# Fitting a nanobody to an ArsR family regulator

The starting design was a 115-residue nanobody, set against a mostly helical patch of an ArsR family transcriptional regulator from Chloroflexota. Every structure and binding outcome here is a prediction, with no experimental measurement behind it.

Target sequence: METKPLEIEIGLLHERICSALGDPTRILILYMLSEKGMFVNELSEALNIPQSSVSRHLRILRERNLVATERQGTAVLYTLPDKRIIVALDLMREILSSQLRQEAKITSAIHNQNSSEKKE

Starting nanobody: EVQLVESGGGLVQAGESLRLSCAASGSTRVLYRMGWYRQPPGKQREGVAAIYLGIVITYAESVKGRFAISKANAKNTVYLQMNSLRPEDTAVYYCKVLKGLDEYWGQGTQVTVSS

Predicted structure:
Amino acid sequence: METKPLEIEIGLLHERICSALGDPTRILILYMLSEKGMFVNELSEALNIPQSSVSRHLRILRERNLVATERQGTAVLYTLPDKRIIVALDLMREILSSQLRQEAKITSAIHNQNSSEKKE
Amino acid sequence: EVQLVESGGGLVQAGESLRLSCAASGSTRVLYRMGWYRQPPGKQREGVAAIYLGIVITYAESVKGRFAISKANAKNTVYLQMNSLRPEDTAVYYCKVLKGLDEYWGQGTQVTVSS
């Protein structure tokens, strides 16, 4: 059969967006760029990692169109062209928060049962 | 909806210190940026300091080494310790937080540094 456009789309989603988000530093960079554009040296200072490492992460993000560049003389300003990535990340964080709350409720229920001084 | 309560402003002499606080309440679970802006008399509002995701801190060049931002995780409260204050630090200081595409601002607190 038959073209499988959804399989192609899911593959592109994984390759371009999901794989880029599989690194904590790249997630932090995206959040930092959400308010204003930044230069490599500013990101390096704020993240306390070498400029070469920041540049590598930015290249990965740019190749996937998750960040954009603007010429500023000899320097390059990195910007967030589509802020919907922040909304998506926030939704994922809310999912995690809900899971942690549910785990805390289960842990508390077990603790209350164990500390209700059950005697045989 | 996020609500912000600022405190700690006042009148001080040059060289003295102040500590500002900003408590966030409401739907605060996924706030990703909390920070401070200031508006000097007759000038545009400018950024002072911010914390992203409770981890990454940025400062304006004019306050580096003198101001320190910190966050009390349990209270969703951010602090700005302002040391070695100068008359040019005189401004209304505003707390700002970011959630998704939304931004929320406090009412502002006046800081006046006399020479």

Numbering runs sequentially along each chain and follows no antibody scheme.

The nanobody's CDR1 lay against the target's Tyr31, Ile86, Arg93 and Glu94, while CDR2 covered the target's Leu28, Met32 and Ala46. CDR3 reached the target's Lys83, Val87 and Asp90. The binder's Arg33, Tyr37 and Lys96 converged on the target's Glu35, and its framework Lys64 formed a salt bridge with the target's Glu45.

In each round, a script made one or two replacements in the best nanobody so far, called the reference.

## Round 1: Y32V and L98K

Engineered into the starting design, Y32V and L98K loosened predicted binding. In CDR1, Tyr32 had rested against the target's Tyr31, Ser34 and Ile86 and hydrogen bonded to that serine. In CDR3, Leu98 had leaned on the target's Glu35. Valine may have been too small to stand in for the ring, but the variant had no reliable pose to show this. The reference stayed.

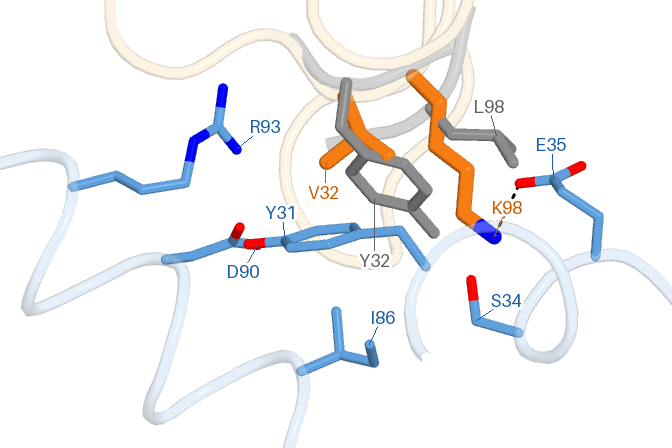
Y32V and L98K near the target's Tyr31, Glu35 and Ile86, with old side chains in gray, new ones in orange and target residues in blue. Each close-up shows one of several predicted models, with close polar atoms joined by dashes; the discussion ignores those that don't recur across predictions.

## Round 2: R29Q and Y32R

The predicted effect of R29Q with Y32R was unfavorable. Arg29, in CDR1, had formed a salt bridge with the target's Glu94, although it also lay against the like-charged Arg101. Glutamine gave up that charge, while arginine at 32 gave up the aromatic ring. The complex could not be modelled confidently, and either loss may have mattered.

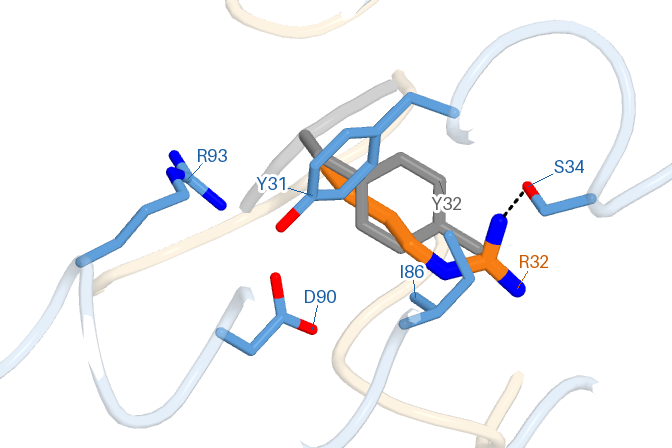
Y32R beside the target's Tyr31, Ser34 and Ile86.

## Round 3: V56F and L98Y

When the binder took on V56F and L98Y, the result was a large loss of predicted binding. Val56, in CDR2, had nestled among the target's Leu28, Met32 and Ala46. Phenylalanine could have crowded that spot, as could tyrosine beside the target's Glu35, but no dependable pose emerged to separate the two.

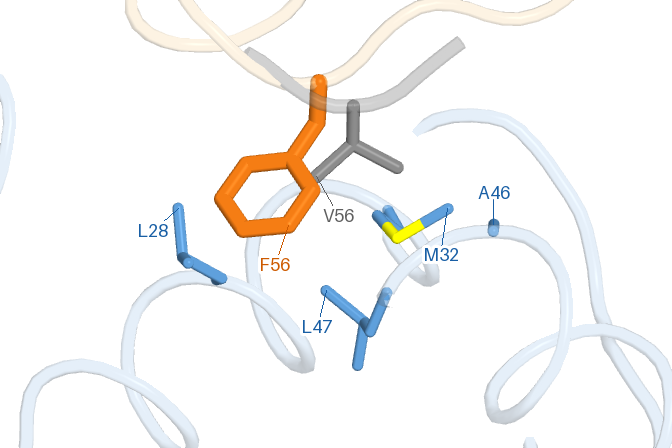
V56F among the target's Leu28, Met32, Ala46 and Leu47.

## Round 4: Y52R and L98F

With Y52R and L98F, predicted binding went down sharply. Tyr52, in CDR2, had covered the target's Tyr31 and Met32, a largely nonpolar surface that would seem a poor home for arginine's charge. Position 98 again received a bulky ring. The pose was uncertain, so neither replacement could be singled out.

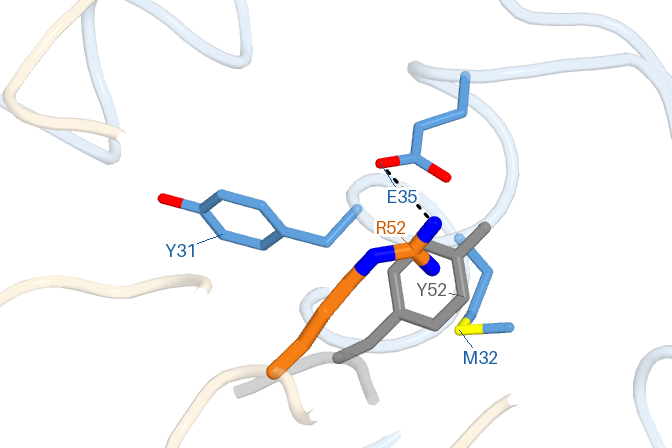
Y52R next to the target's Tyr31, Met32 and Glu35.

## Round 5: Y32W and L98S

In the modelled complex, Y32W with L98S was a strongly affinity-enhancing change. Trp32 lost the hydrogen bond to the target's Ser34 but kept the packing against its Tyr31 and Ile86. Ser98 only grazed the target's Glu35, which now met the binder's Tyr52 and also had its like-charged Glu103 nearby.

A broader ring may have covered the nonpolar patch better, and serine may have eased crowding around the glutamate. The pair shared the credit and became part of the new reference.

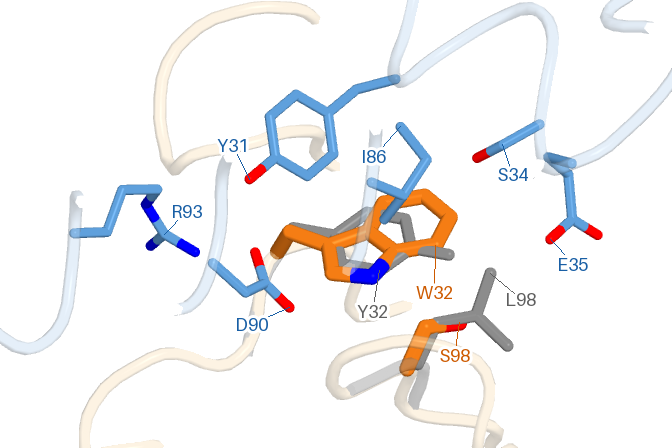
Y32W and L98S with the target's Tyr31, Ser34, Glu35 and Ile86.

## Round 6: L53R

L53R alone led to a large loss of predicted affinity. Leu53, in CDR2, had fitted against the target's Leu28, Tyr31 and Arg93. The variant could not be placed with confidence, but putting a positive charge beside both nonpolar side chains and another arginine was a plausible cause. Leucine stayed.

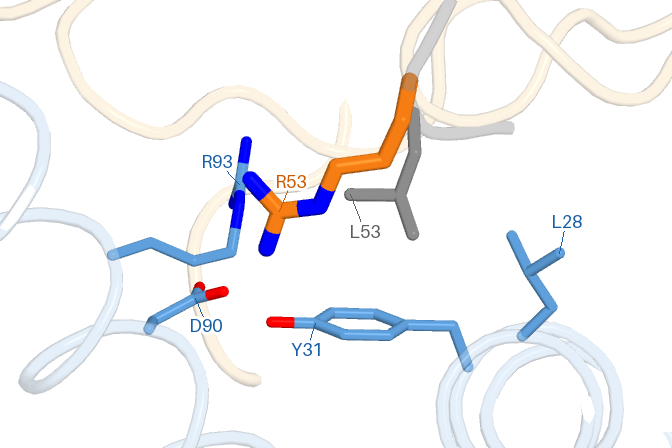
L53R, laid onto the earlier design's pose, near the target's Leu28, Tyr31 and Arg93.

## Round 7: G100Y

Introduced into the reference, G100Y tightened predicted binding. Gly100, in CDR3, had offered only a backbone hydrogen bond to the target's Asp90. Tyrosine kept that bond, laid its ring against the target's Val87, Asp90 and Leu91, and hydrogen bonded to its Glu94. It apparently filled unused space with a side chain suited to both the nonpolar surface and the acid at its edge. Tyr100 was carried forward.

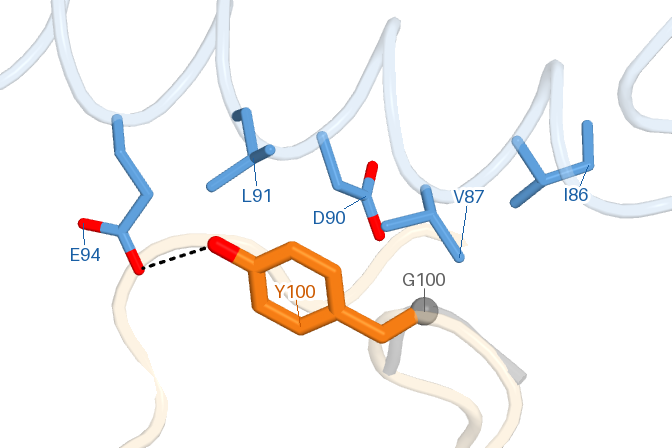
G100Y along the target's Val87, Asp90, Leu91 and Glu94.

## Round 8: V30I and Y52F

The computed effect of V30I with Y52F was unfavorable. In CDR1, Ile30 reproduced valine's packing against the target's Arg93 and Glu94 and its backbone hydrogen bond to that arginine. Phe52 touched the target's Tyr31, Met32 and Glu35, just as tyrosine had. The contacts did not explain the decline, and the reference was kept.

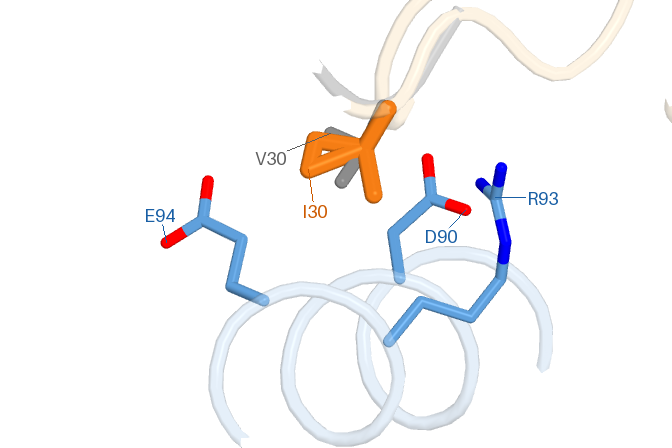
V30I beside the target's Asp90, Arg93 and Glu94.

## Round 9: R33Y and V56A

Giving the binder R33Y and V56A brought an improvement in predicted binding. Tyr33, in CDR1, still lay against the target's Glu35, though arginine's salt bridge was gone. Ala56 kept touching the target's Met32 and Ala46 but let go of its Leu28, which the binder's Ile55 picked up. The binder's Ile57 gained a backbone-to-backbone hydrogen bond with the target's Ala46, and its Val30 reached the target's Asp90.

The smaller residue at 56 may have let CDR2 settle closer, although neither replacement was tested alone. Both entered the reference.

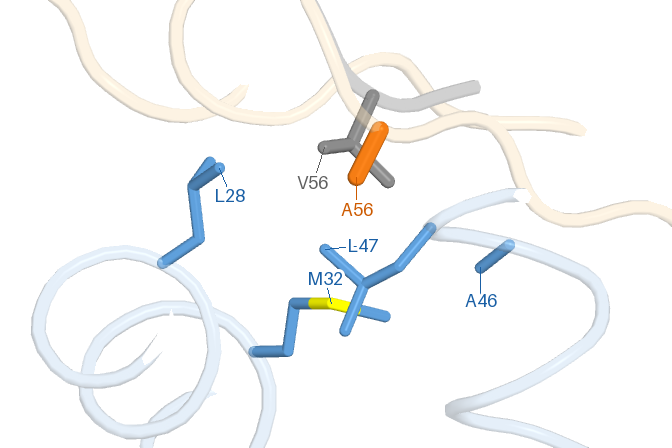
V56A among the target's Leu28, Met32, Ala46 and Leu47.

## Round 10: W32R and Y52F

Predicted binding fell steeply with W32R and Y52F. Arg32 still reached the target's Tyr31 and Ile86 and added a hydrogen bond to its Ser34. Phe52 kept tyrosine's contacts and also touched the target's Tyr31, while the binder's Ser98 hydrogen bonded to the target's Glu35.

However, the binder's Ile57 lost its backbone bond, and its Val30 and Leu101 slipped off the target's Asp90 and Ile86, respectively. The new hydrogen bonds apparently could not make up for a looser fit elsewhere. Neither replacement was kept.

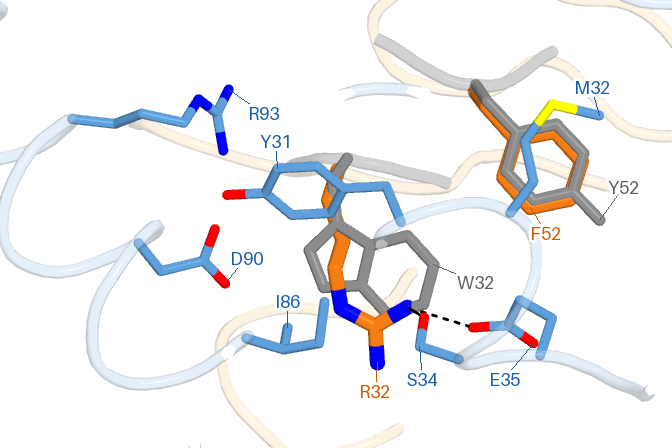
W32R and Y52F near the target's Tyr31, Met32, Ser34 and Ile86.

## Round 11: V30T and I57L

V30T with I57L was predicted to be a strongly affinity-reducing change. Val30 had sat against the target's Asp90, Arg93 and Glu94, and threonine swapped one of its methyl groups for a hydroxyl. Ile57, in CDR2, had bonded to the target's Ala46 through its backbone, which leucine could in principle also do. With no trustworthy pose, the cause remained open.

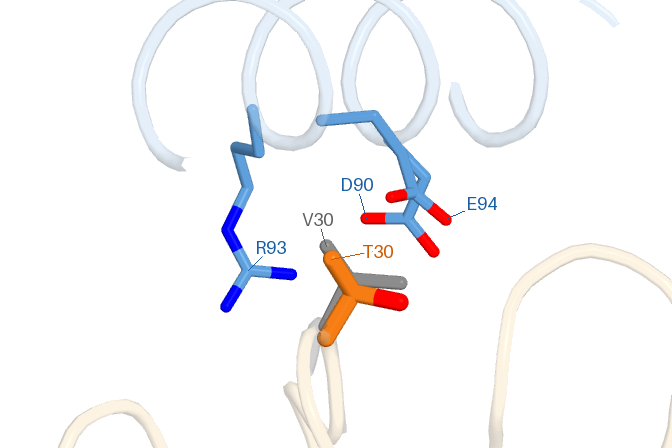
V30T, laid onto the earlier design's pose, beside the target's Asp90, Arg93 and Glu94.

## Round 12: Y52N

On its own, Y52N gave a large loss of predicted affinity. Tyr52 had been lying against the target's Met32 and Glu35, and the variant found no convincing pose. Short, polar asparagine probably could not cover the same surface. A ring might not be the whole requirement, since both variants carrying Phe52 had also lost ground, albeit alongside other replacements.

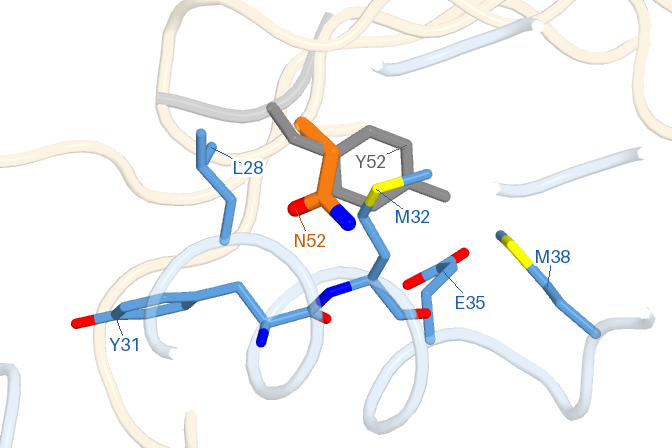
Y52N, laid onto the earlier design's pose, near the target's Tyr31, Met32 and Glu35.

## Round 13: L31D and W32K

Built into the reference, L31D and W32K greatly loosened predicted binding. In CDR1, Leu31 had made a backbone hydrogen bond to the target's Arg93, but Asp31 hardly reached that residue despite its opposite charge. Lys32 kept tryptophan's neighbors, the target's Tyr31 and Ile86.

The binder's Val30 also lost its backbone bond to the target's Arg93, its Tyr37 lost the bond to Glu35, and its Leu101 left Ile86. Fresh contacts from the binder's Tyr52 to Met38 and Ser98 to Glu35 did not compensate. The charged pair seemed to have unseated CDR1.

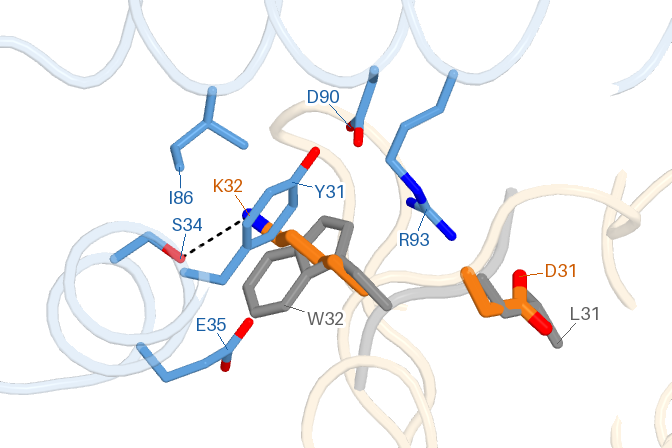
L31D and W32K near the target's Tyr31, Ile86 and Arg93.

## Round 14: Y100G

Reverting with Y100G was unfavorable for predicted binding. Glycine retained the backbone bond to the target's Asp90, but the ring's packing and the hydrogen bond to the target's Glu94 vanished. The binder's Val30 also lost touch with that aspartate. This mirrored round 7 and supported a role for the tyrosine side chain itself.

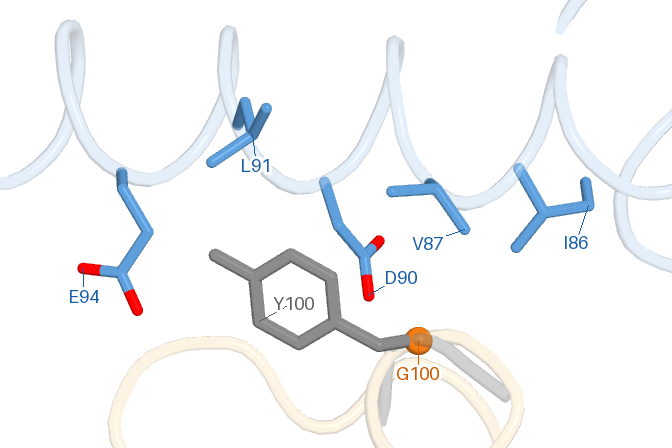
Y100G along the target's Val87, Asp90, Leu91 and Glu94.

## Round 15: Y100I and L101F

With Y100I and L101F in CDR3, the binder suffered a large loss of predicted binding. Ile100 held on to the target's Asp90 but missed its Val87, Leu91 and Glu94. Leu101 had spanned the target's Lys83, Ile86 and Val87, whereas Phe101 touched only the valine. The binder's Glu103 moved away from the target's Glu35, but that was no rescue. Shape seemed to matter here more than hydrophobicity alone.

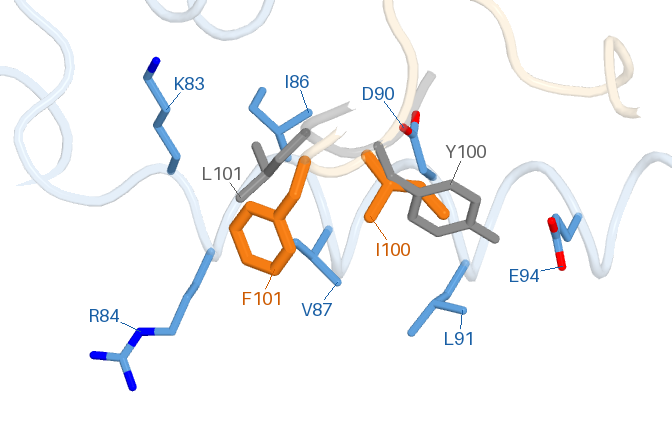
Y100I and L101F near the target's Lys83, Ile86, Val87 and Asp90.

## Round 16: Y33R and Y100G

Predicted binding went down with Y33R and Y100G. Arg33 restored the salt bridge to the target's Glu35, while Gly100 again kept only the backbone bond to its Asp90. The binder's Val30 and Leu101 lost contact with the target's Asp90 and Ile86, respectively. As in round 14, removing Tyr100 came with a decline, and the salt bridge did not offset it.

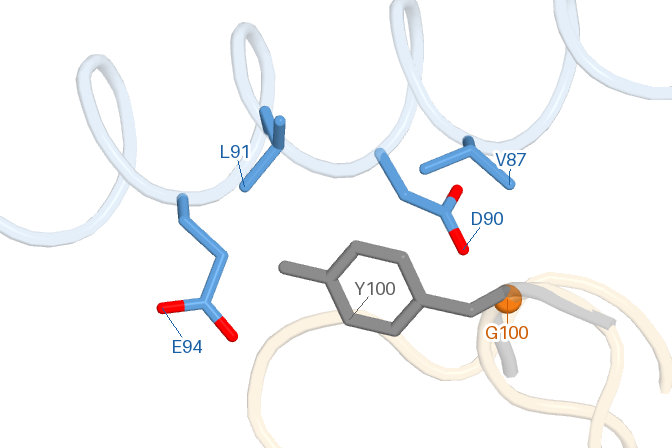
Y100G beside the target's Val87, Asp90, Leu91 and Glu94.

## Round 17: V30T and Y33W

In the computed complex, V30T with Y33W was an affinity-reducing change. Thr30 preserved valine's contacts with the target's Arg93 and Glu94 but no longer reached its Asp90. Trp33 lay against the target's Glu35 as tyrosine had, gaining no new partner for its extra bulk. Either replacement could have contributed, and neither was kept.

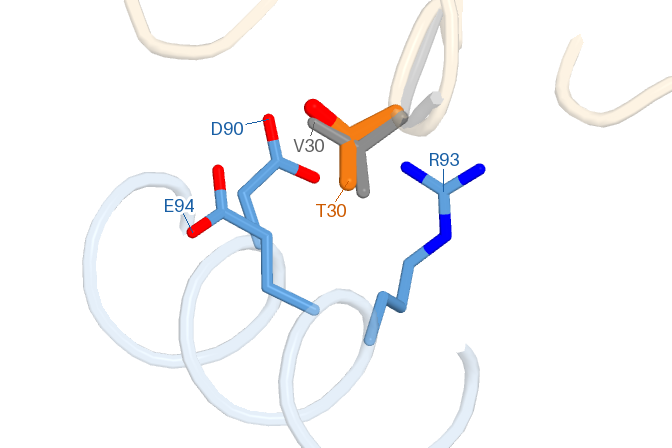
V30T next to the target's Asp90, Arg93 and Glu94.

## The resulting nanobody

The best design was the reference established in round 9, carrying Y32W, R33Y, V56A, L98S and G100Y. Its interface was modelled with confidence, and its predicted binding was far better than that of the start.

Final nanobody: EVQLVESGGGLVQAGESLRLSCAASGSTRVLWYMGWYRQPPGKQREGVAAIYLGIAITYAESVKGRFAISKANAKNTVYLQMNSLRPEDTAVYYCKVSKYLDEYWGQGTQVTVSS

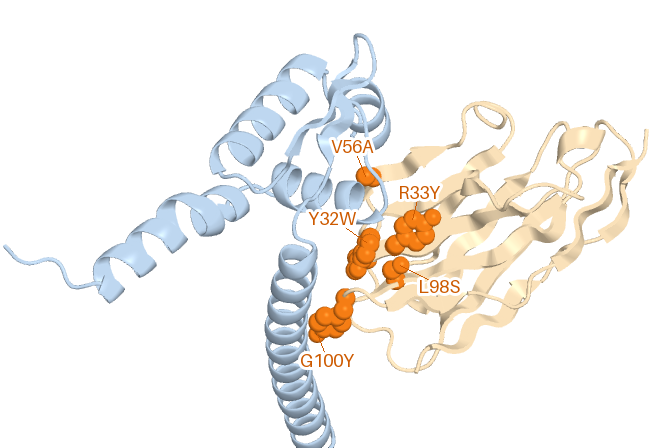
The whole final complex, with the target in pale blue, the binder in pale orange and side chains that differ from the start as orange spheres.

## What this target wants from a binder

The predictions favored well-fitted aromatic side chains. The clearest case was the binder's Tyr100, covering the target's Val87 and Leu91 while hydrogen bonding to its Glu94. They also favored keeping Tyr52 over the target's Met32 and, on evidence from paired replacements, tryptophan at 32 against the target's Tyr31 and Ile86.

Around those rings, the preferred binder had leucines at 53 and 101 for nonpolar packing and small residues at 56 and 98, though the choices at 56, 98 and 101 were never isolated. Backbone hydrogen bonds tied its Val30 and Leu31 to the target's Arg93, and its Ile57 to the target's Ala46. Its Tyr33, Tyr37 and Lys96 surrounded the target's Glu35, and its Lys64 still paired with the target's Glu45.

The predictions disfavored arginine at binder position 53, asparagine at 52 and glycine at 100. Paired replacements also argued against charges at 31, 32 or 52, large rings at 56, 98 or 101, and replacing Val30. Overall, the computed results favored a close fit to the target's helices over extra charged side chains.